# Designing a Nanobody Against a PRC-Barrel Protein

The target is a PRC-barrel domain-containing protein from Pseudomonadota.

Target sequence: MAGNQDANPSTKALIKADAAKLVKREVPIVGDNGKPTGKMRKVEVGADEVLDFAVRDDGAVVVVTVDGKKLFGSVKA

Starting nanobody, numbered sequentially along the chain: DVQLVESGGGLVQPGGSLRLSCAYSGSTSSIRIMDWYRQAPGKERELVAGISFGRYSGADSTNYADSVKGRFTISRDSAKNTVYLQMNSLKPEDTAVYYCNALSDSGGIYYEYWGQGTQVTVSS

The two are predicted to dock like this:
């Protein structure tokens, strides 16, 4: 019986909070009068906004937000 | 709604320092980002520094225009509902009206709010 059952403890599992830090969302900015300003701002993504995520072999990260948007980032710069 | 009041501007010699303050009030729990902009005579308003309020990570993150990196520091004191811009090694080209800006997240829509501005003049 060849029993090599060890987990790979060096493998770091990402969670939604980790994935959220790897992406930014570009959002339109609205003035306090309710009208669009025409400006966009890159904002941080909260862990609660992450529906799911994946890390590809090349280090690319895809985050799907709870409102159905795909956001892209990378584990390496 | 969010209200912003800047203070701390003034006249200073080249090489000097000033600290600007932006006190915020109103719907403060919705604020996600506060920025400092500046506008020099005859120029468009430009972003100087920004601070993104930390949520799940606990730490704020900051960003700066290249022209001020290493000289200006943005920070906040959440107990005082105040964001600061520490401006060191001031140069004549830093002369401008400085504006506080807040971005508030209401239902996933980001609204911006402006202060009235404070004048910074760097001159001999």
């Amino acid at each position: 019986m060849a029993g090599n059952q060890d987990a790979n403890p060096s493998t770091k599992a990402l969670i939604k909070a980790d994935a959220a830090k790897l992406v930014k969302r570009e959002v339109p900015i609205v003035g306090d009068n309710g009208k669009p300003t025409g400006k966009m701002r890159k904002v941080e993504v909260g862990a609660d906004e992450v529906l799911d995520f994946a890390v590809r072999d090349d280090g690319a990260v895809v985050v799907v937000t709870v409102d159905g948007k795909k956001l892209f980032g990378s584990v390496k710069a | 709604d969010v209200q912003l009041v800047e203070s701390g501007g003034g006249l200073v010699q080249p090489g000097g320092s000033l600290r600007l303050s932006c006190a915020y009030s109103g719907s403060t729990s919705s604020i996600r980002i506060m920025d400092w902009y500046r506008q020099a005579p005859g120029k468009e308003r430009e972003l100087v520094a920004g601070i993104s309020f930390g949520r799940y990570s606990g730490a704020d993150s900051t960003n700066y225009a290249d022209s001020v990196k290493g000289r200006f520091t943005i920070s906040r004191d959440s107990a005082k509902n105040t964001v600061y811009l520490q401006m060191n090694s001031l140069k004549p080209e830093d002369t401008a009206v400085y504006y506080c800006n807040a971005l508030s997240d209401s239902g996933g829509i980001y609204y911006e709010y402006w202060g009235q501005g404070t004048q910074v003049t760097v001159s001999s």

Every structure and binding outcome here is a computational prediction, not a measurement.

## Trial 1: Y111R/E112L

Problem: In the binder's CDR3, Y111 rests on target V30. E112 contacts target I29, pairs backbones with V30 and salt-bridges K39. What do these replacements do?

Solution: Predicted binding is much weaker, with no reliable docking. Leucine cannot form the salt bridge, though either replacement could be responsible. The starting design remains the baseline.

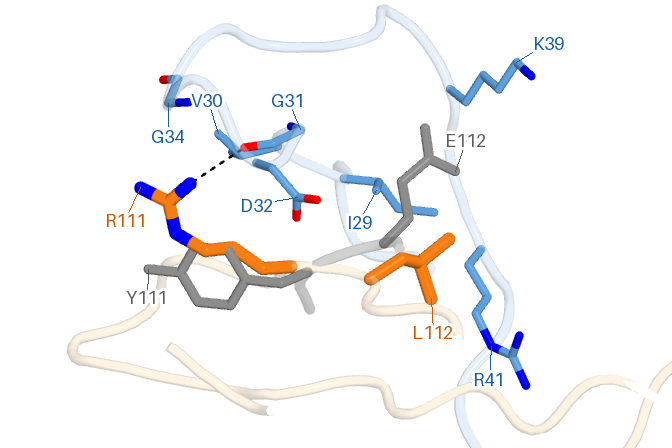
Y111R/E112L near target V30 and K39, with old side chains gray, new ones orange and target residues blue. Each close-up shows one of several predicted models, with close polar atoms joined by dashes; some don't hold up in repeat predictions, and the text doesn't count them.

## Trial 2: R55Y/Y110N

Problem: CDR2's R55 salt-bridges target D48, while CDR3's Y110 covers target V27 and V43 and pairs backbones with V30. How does this variant fare?

Solution: The modelled interface deteriorates sharply, leaving the placement uncertain. Losing the positive charge, the ring over the valines, or both may explain it.

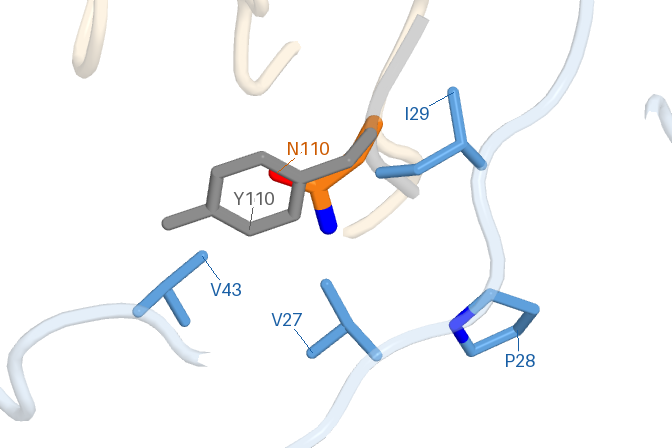
Y110N, overlaid on the baseline pose, near target V27 and V43.

## Trial 3: S52V/E112L

Problem: CDR2's S52 grazes target E44, and binder E112 salt-bridges target K39. What if both turn hydrophobic?

Solution: Predicted binding is greatly reduced, and no dependable arrangement emerges. The missing carboxylate is again a suspect.

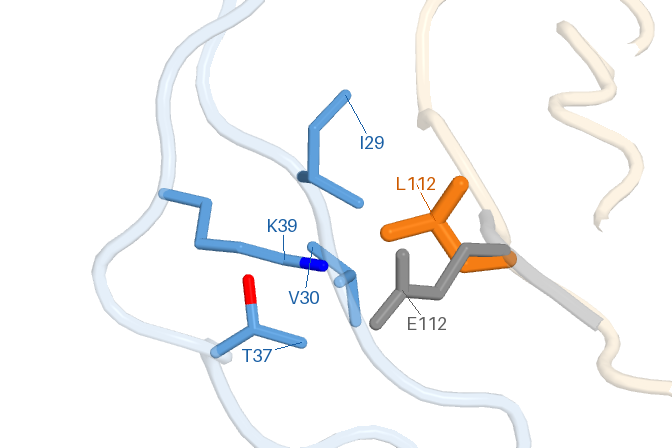
E112L, overlaid on the baseline pose, near target I29 and K39.

## Trial 4: S52V/Y110W

Problem: Binder S52 lies near target E44, and binder Y110 on the target valines. What follows from enlarging both?

Solution: This is expected to be a weaker binder, with uncertain docking. Tryptophan keeps an aromatic surface but may be too bulky; valine could also contribute.

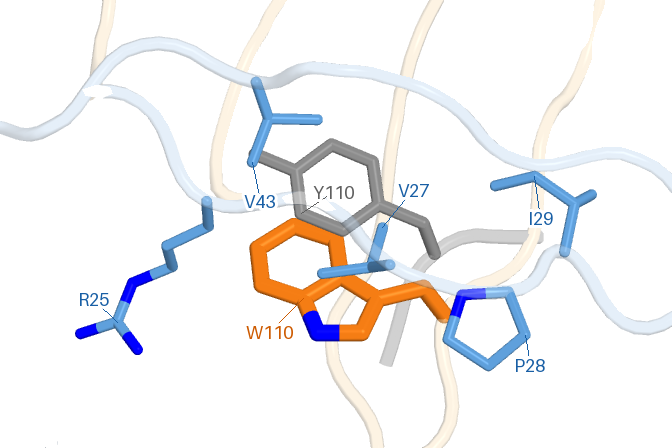
Y110W near target V27 and V43.

## Trial 5: S52K/E112L

Problem: Binder S52 brushes the acidic target E44, while binder E112 pairs with target K39. What does adding one charge and removing another do?

Solution: The modelled interface deteriorates greatly, without a trustworthy placement. Any attraction between lysine and target E44 apparently fails to compensate.

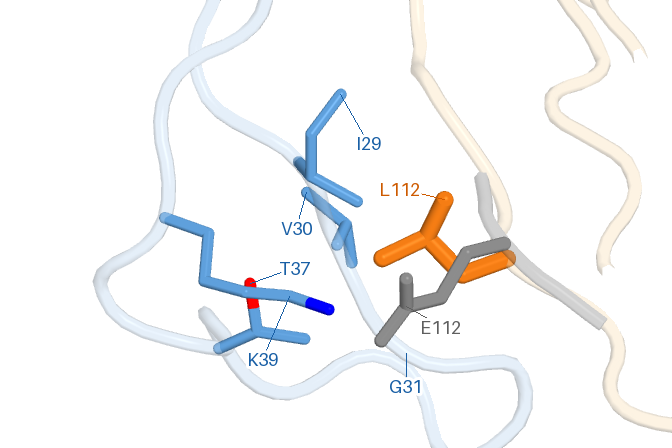
E112L, overlaid on the baseline pose, beside target V30 and K39.

## Trial 6: L103Y/Y110M

Problem: CDR3's L103 lies against target I29 and R41, and Y110 against target V27 and V43. Can the ring change places?

Solution: Predicted binding is far weaker, and the docking is unresolved. Tyrosine may crowd its site, or flexible methionine may cover the valines poorly.

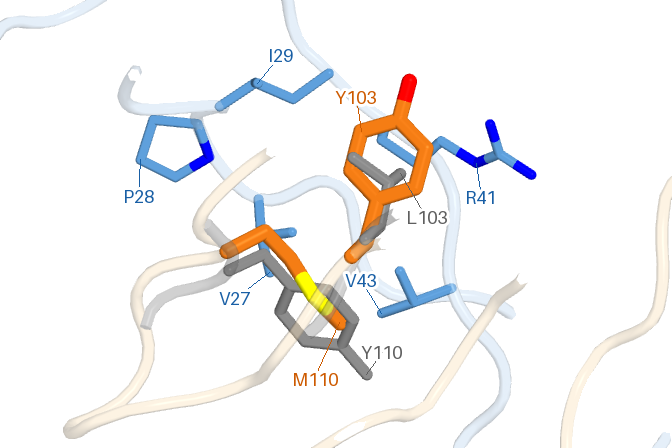
L103Y/Y110M near target V27, I29, R41 and V43.

## Trial 7: Y110N/Y113F

Problem: Binder Y110 covers the target valines, and CDR3's Y113 leans on target D32. What happens when both tyrosines go?

Solution: Predicted binding is strongly reduced, with no convincing pose. Small, polar asparagine, shared with trial 2, seems ill suited to a hydrophobic patch.

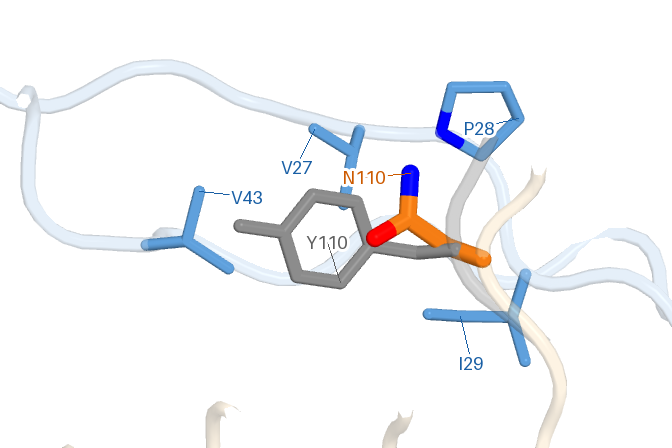
Y110N near target V27 and V43.

## Trial 8: L103M/Y110E

Problem: Binder L103 touches target I29 and R41, and binder Y110 touches target V27 and V43. How do methionine and glutamate compare?

Solution: A much weaker binder is expected, and its position is unclear. Burying a charge against valines would be costly, although methionine's effect is not separated.

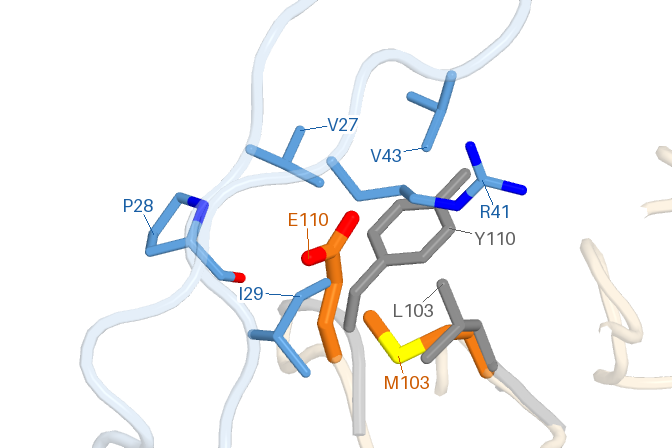
L103M/Y110E, overlaid on the baseline pose, near target I29, R41 and V43.

## Trial 9: Y56E/Y110F

Problem: CDR2's Y56 contacts target G46 and A47 and hydrogen-bonds to D48. Binder Y110 covers the target valines. What happens when both change?

Solution: The modelled interface improves, and this becomes the baseline. Binder F110 keeps the valine contacts and backbone pairing, suggesting the hydroxyl is dispensable. Binder R55 gains contact with target G46. Binder E56 sits near the like-charged target D48, so the contacts do not fully explain the gain.

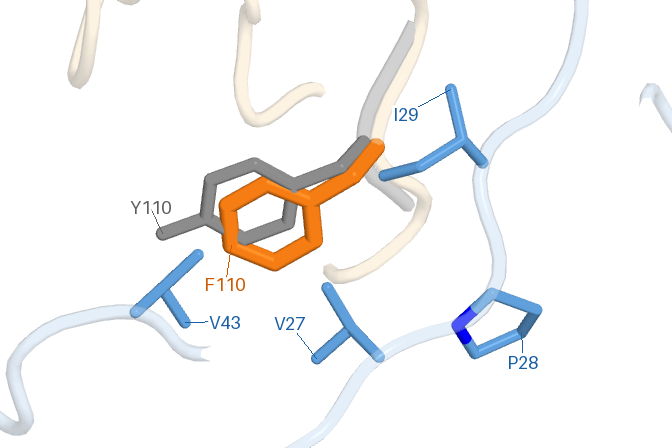
Y110F near target V27 and V43.

## Trial 10: F110Y/E112D

Problem: Binder F110 covers the target valines. Binder E112 salt-bridges target K39 and pairs backbones with V30 and D32. What do an added hydroxyl and a shorter acid do?

Solution: Predicted binding is weaker. Tyrosine keeps the ring's contacts, but binder D112 loses the links to target K39 and D32. Aspartate is probably too short, though the hydroxyl may also matter.

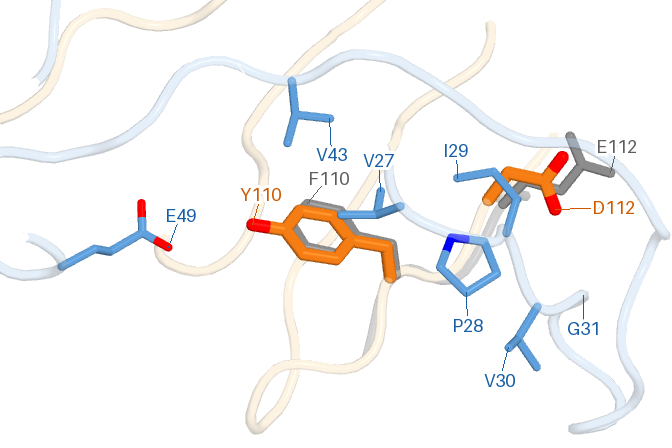
F110Y/E112D near target V27, I29, V30 and V43.

## Trial 11: F53Y/L103I

Problem: CDR2's F53 skims target E44, and binder L103 rests on target I29 and R41. How do these conservative replacements fare?

Solution: Predicted binding is improved, making this the baseline. Both positions keep their contacts. Binder Y37 gains a hydrogen bond to target K39, binder R55 trades target G46 contact for a backbone hydrogen bond to E44, and binder E56 reaches target A20. The benefit may therefore be indirect.

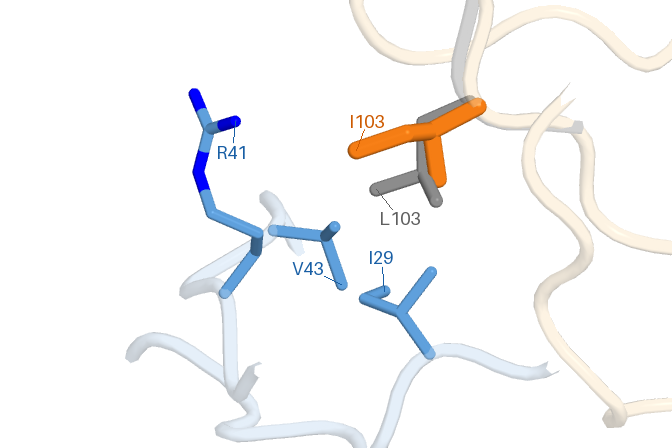
L103I near target I29, R41 and V43.

## Trial 12: R55Y/E112L

Problem: Binder R55 now salt-bridges target D48 and E49, and binder E112 salt-bridges target K39. What if both become neutral?

Solution: The modelled interface deteriorates severely, and docking becomes unreliable. Neither new side chain can form a salt bridge, a plausible cause.

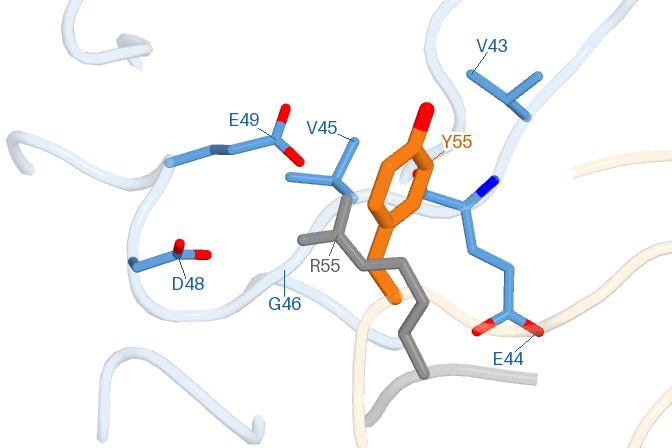
R55Y, overlaid on the baseline pose, near target D48 and E49.

## Trial 13: F110R/Y111M

Problem: Binder F110 covers target V27 and V43, and binder Y111 covers target V30. What does exchanging both rings do?

Solution: Predicted binding is far weaker, with no settled pose. Charged arginine probably suits the valines poorly, and methionine may add to the loss.

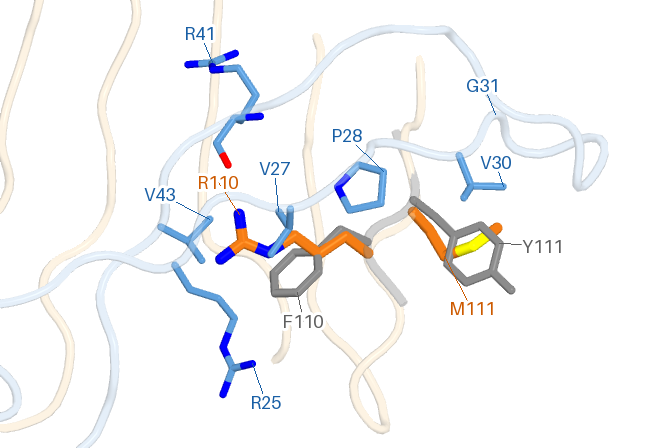
F110R/Y111M, overlaid on the baseline pose, near target V27, V30 and V43.

## Trial 14: D35N/Y53I

Problem: CDR1's D35 salt-bridges target R41, while binder Y53 only grazes target E44. What is the effect?

Solution: This is expected to be a much weaker binder, lacking a credible placement. Asparagine keeps the shape but not the charge, implicating the salt bridge without excluding isoleucine.

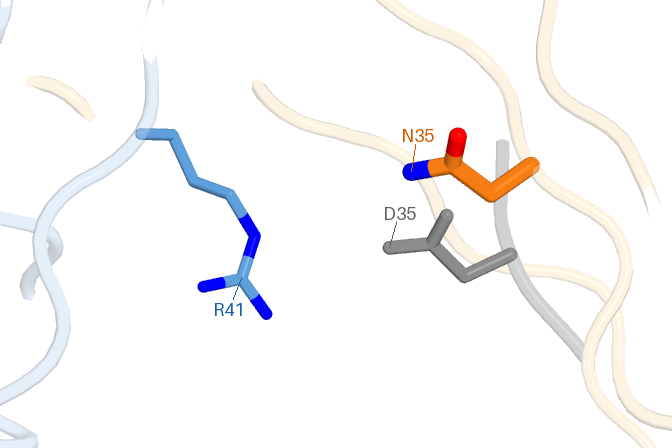
D35N beside target R41.

## Trial 15: I33Y/Y111F

Problem: CDR1's I33 touches target R41, and binder Y111 touches target V30. How does this pair fare?

Solution: Predicted binding is reduced. Binder F111 keeps its contact, and Y33 adds packing on target V43 and E44 and hydrogen bonds to E44. However, the contacts binder Y37, R55 and E56 gained in trial 11 disappear, perhaps because the bulky ring shifts the binder.

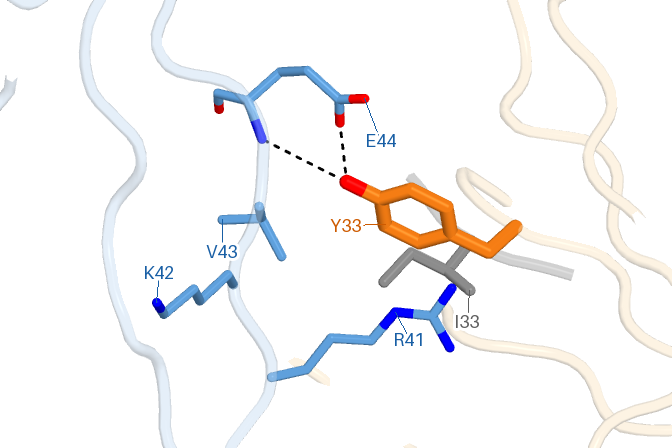
I33Y near target R41, V43 and E44.

## Trial 16: I33V/N101T

Problem: Binder I33 touches target R41, whereas CDR3's N101 has no persistent target contact. What do valine and threonine do?

Solution: Predicted binding is stronger, and the baseline takes both replacements. Binder V33 still touches target R41, and binder T101 makes no lasting contact. Binder S52 now hydrogen-bonds to target R41 and packs against E44. Binder R55 trades its backbone bond to target E44 for G46 contact, and binder E56 leaves target A20 and K21. Smaller valine may let CDR2 settle differently, but threonine could contribute.

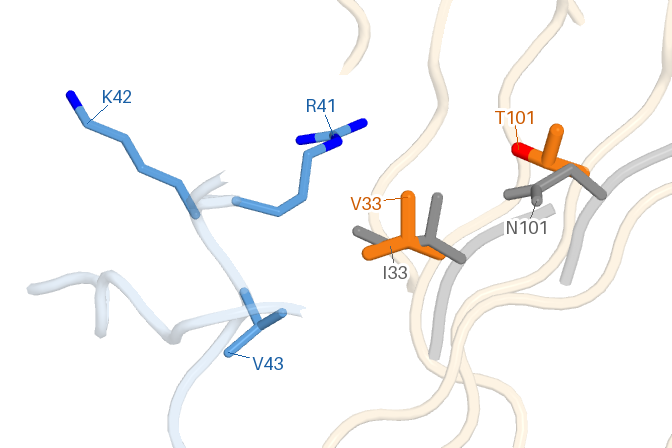
I33V/N101T with target R41, K42 and V43.

## Trial 17: R32T/I109Y

Problem: CDR1's R32 brushes target V43, and CDR3's I109 rests on target V30. What results?

Solution: The modelled interface deteriorates greatly. Binder T32 remains marginal, and Y109 loses target V30, suggesting the ring fits poorly. Binder R55 gains a hydrogen bond to target E44's backbone, while binder E56 loses target G46.

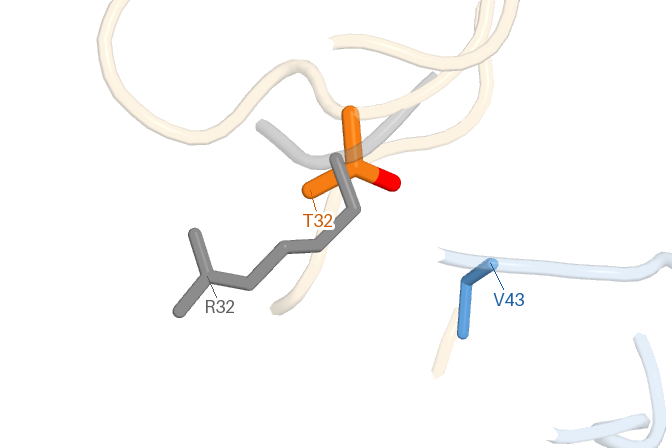
R32T near target V43.

## Trial 18: G58Q/Y113F

Problem: CDR2's G58 skims target K21, and binder Y113 leans on target D32. How does the variant compare?

Solution: Predicted binding is essentially unchanged, so the baseline stays. Binder Q58 contacts target K21 and hydrogen-bonds to V45's backbone, while binder F113 keeps its contact. Binder S52 switches its hydrogen bond from target R41 to E44. Gains and losses may cancel.

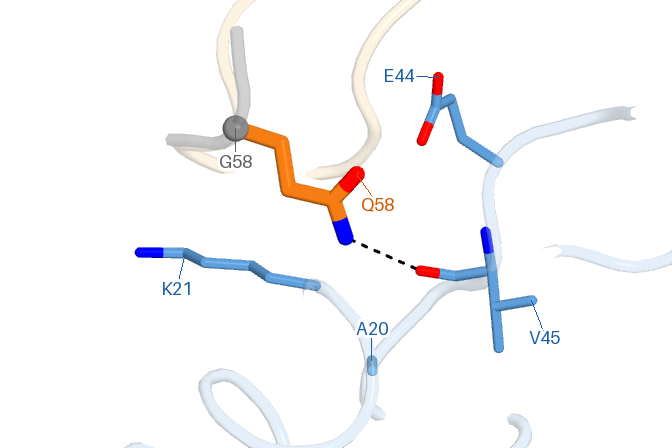
G58Q near target K21 and V45.

## Trial 19: I103E/F110H

Problem: Binder I103 contacts target I29 and R41, and binder F110 the target valines. What if both become polar?

Solution: Predicted binding is much weaker, with no dependable pose. Glutamate could pair with target R41, but both replacements remove hydrophobic surface, which likely matters more.

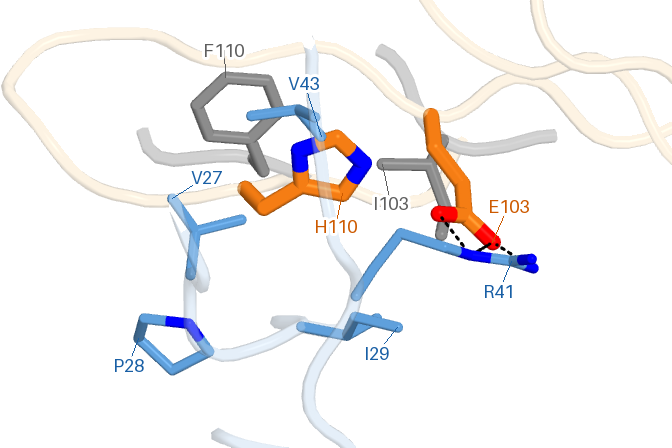
I103E/F110H near target V27, I29, R41 and V43.

## What this target wants from a binder

The best design, from trial 16, carries I33V/F53Y/Y56E/N101T/L103I/Y110F. It is expected to be a much stronger binder than the start, although its modelled interface is only moderately certain.

Final sequence: DVQLVESGGGLVQPGGSLRLSCAYSGSTSSIRVMDWYRQAPGKERELVAGISYGRESGADSTNYADSVKGRFTISRDSAKNTVYLQMNSLKPEDTAVYYCTAISDSGGIFYEYWGQGTQVTVSS

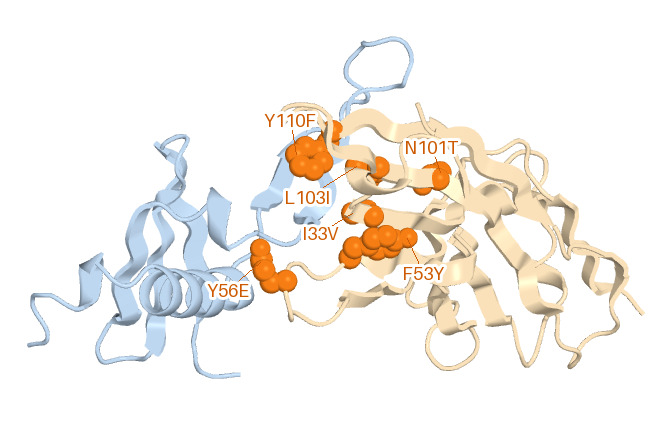
The final complex, with target pale blue, binder pale orange and changed side chains as orange spheres.

Replacements came in pairs, so individual preferences are inferences. The predictions favor a CDR3 that pairs backbones with target V30 and covers the neighboring hydrophobic surface: phenylalanine at binder position 110 over target V27 and V43, isoleucine at 103 against target I29 and R41, and binder I109 and Y111 on target V30.

They also favor complementary charges: binder D35 for target R41, binder R55 for target D48 and E49, and full-length binder E112 for target K39. A compact hydrophobic residue suits binder position 33, and binder S52 supplies a hydrogen bond to target R41.

The predictions argue against neutralizing those charges, shortening binder E112, placing strongly polar, flexible or oversized side chains at 110, or putting tyrosine at 33, 103 or 109. Extra contacts alone do not ensure stronger predicted binding.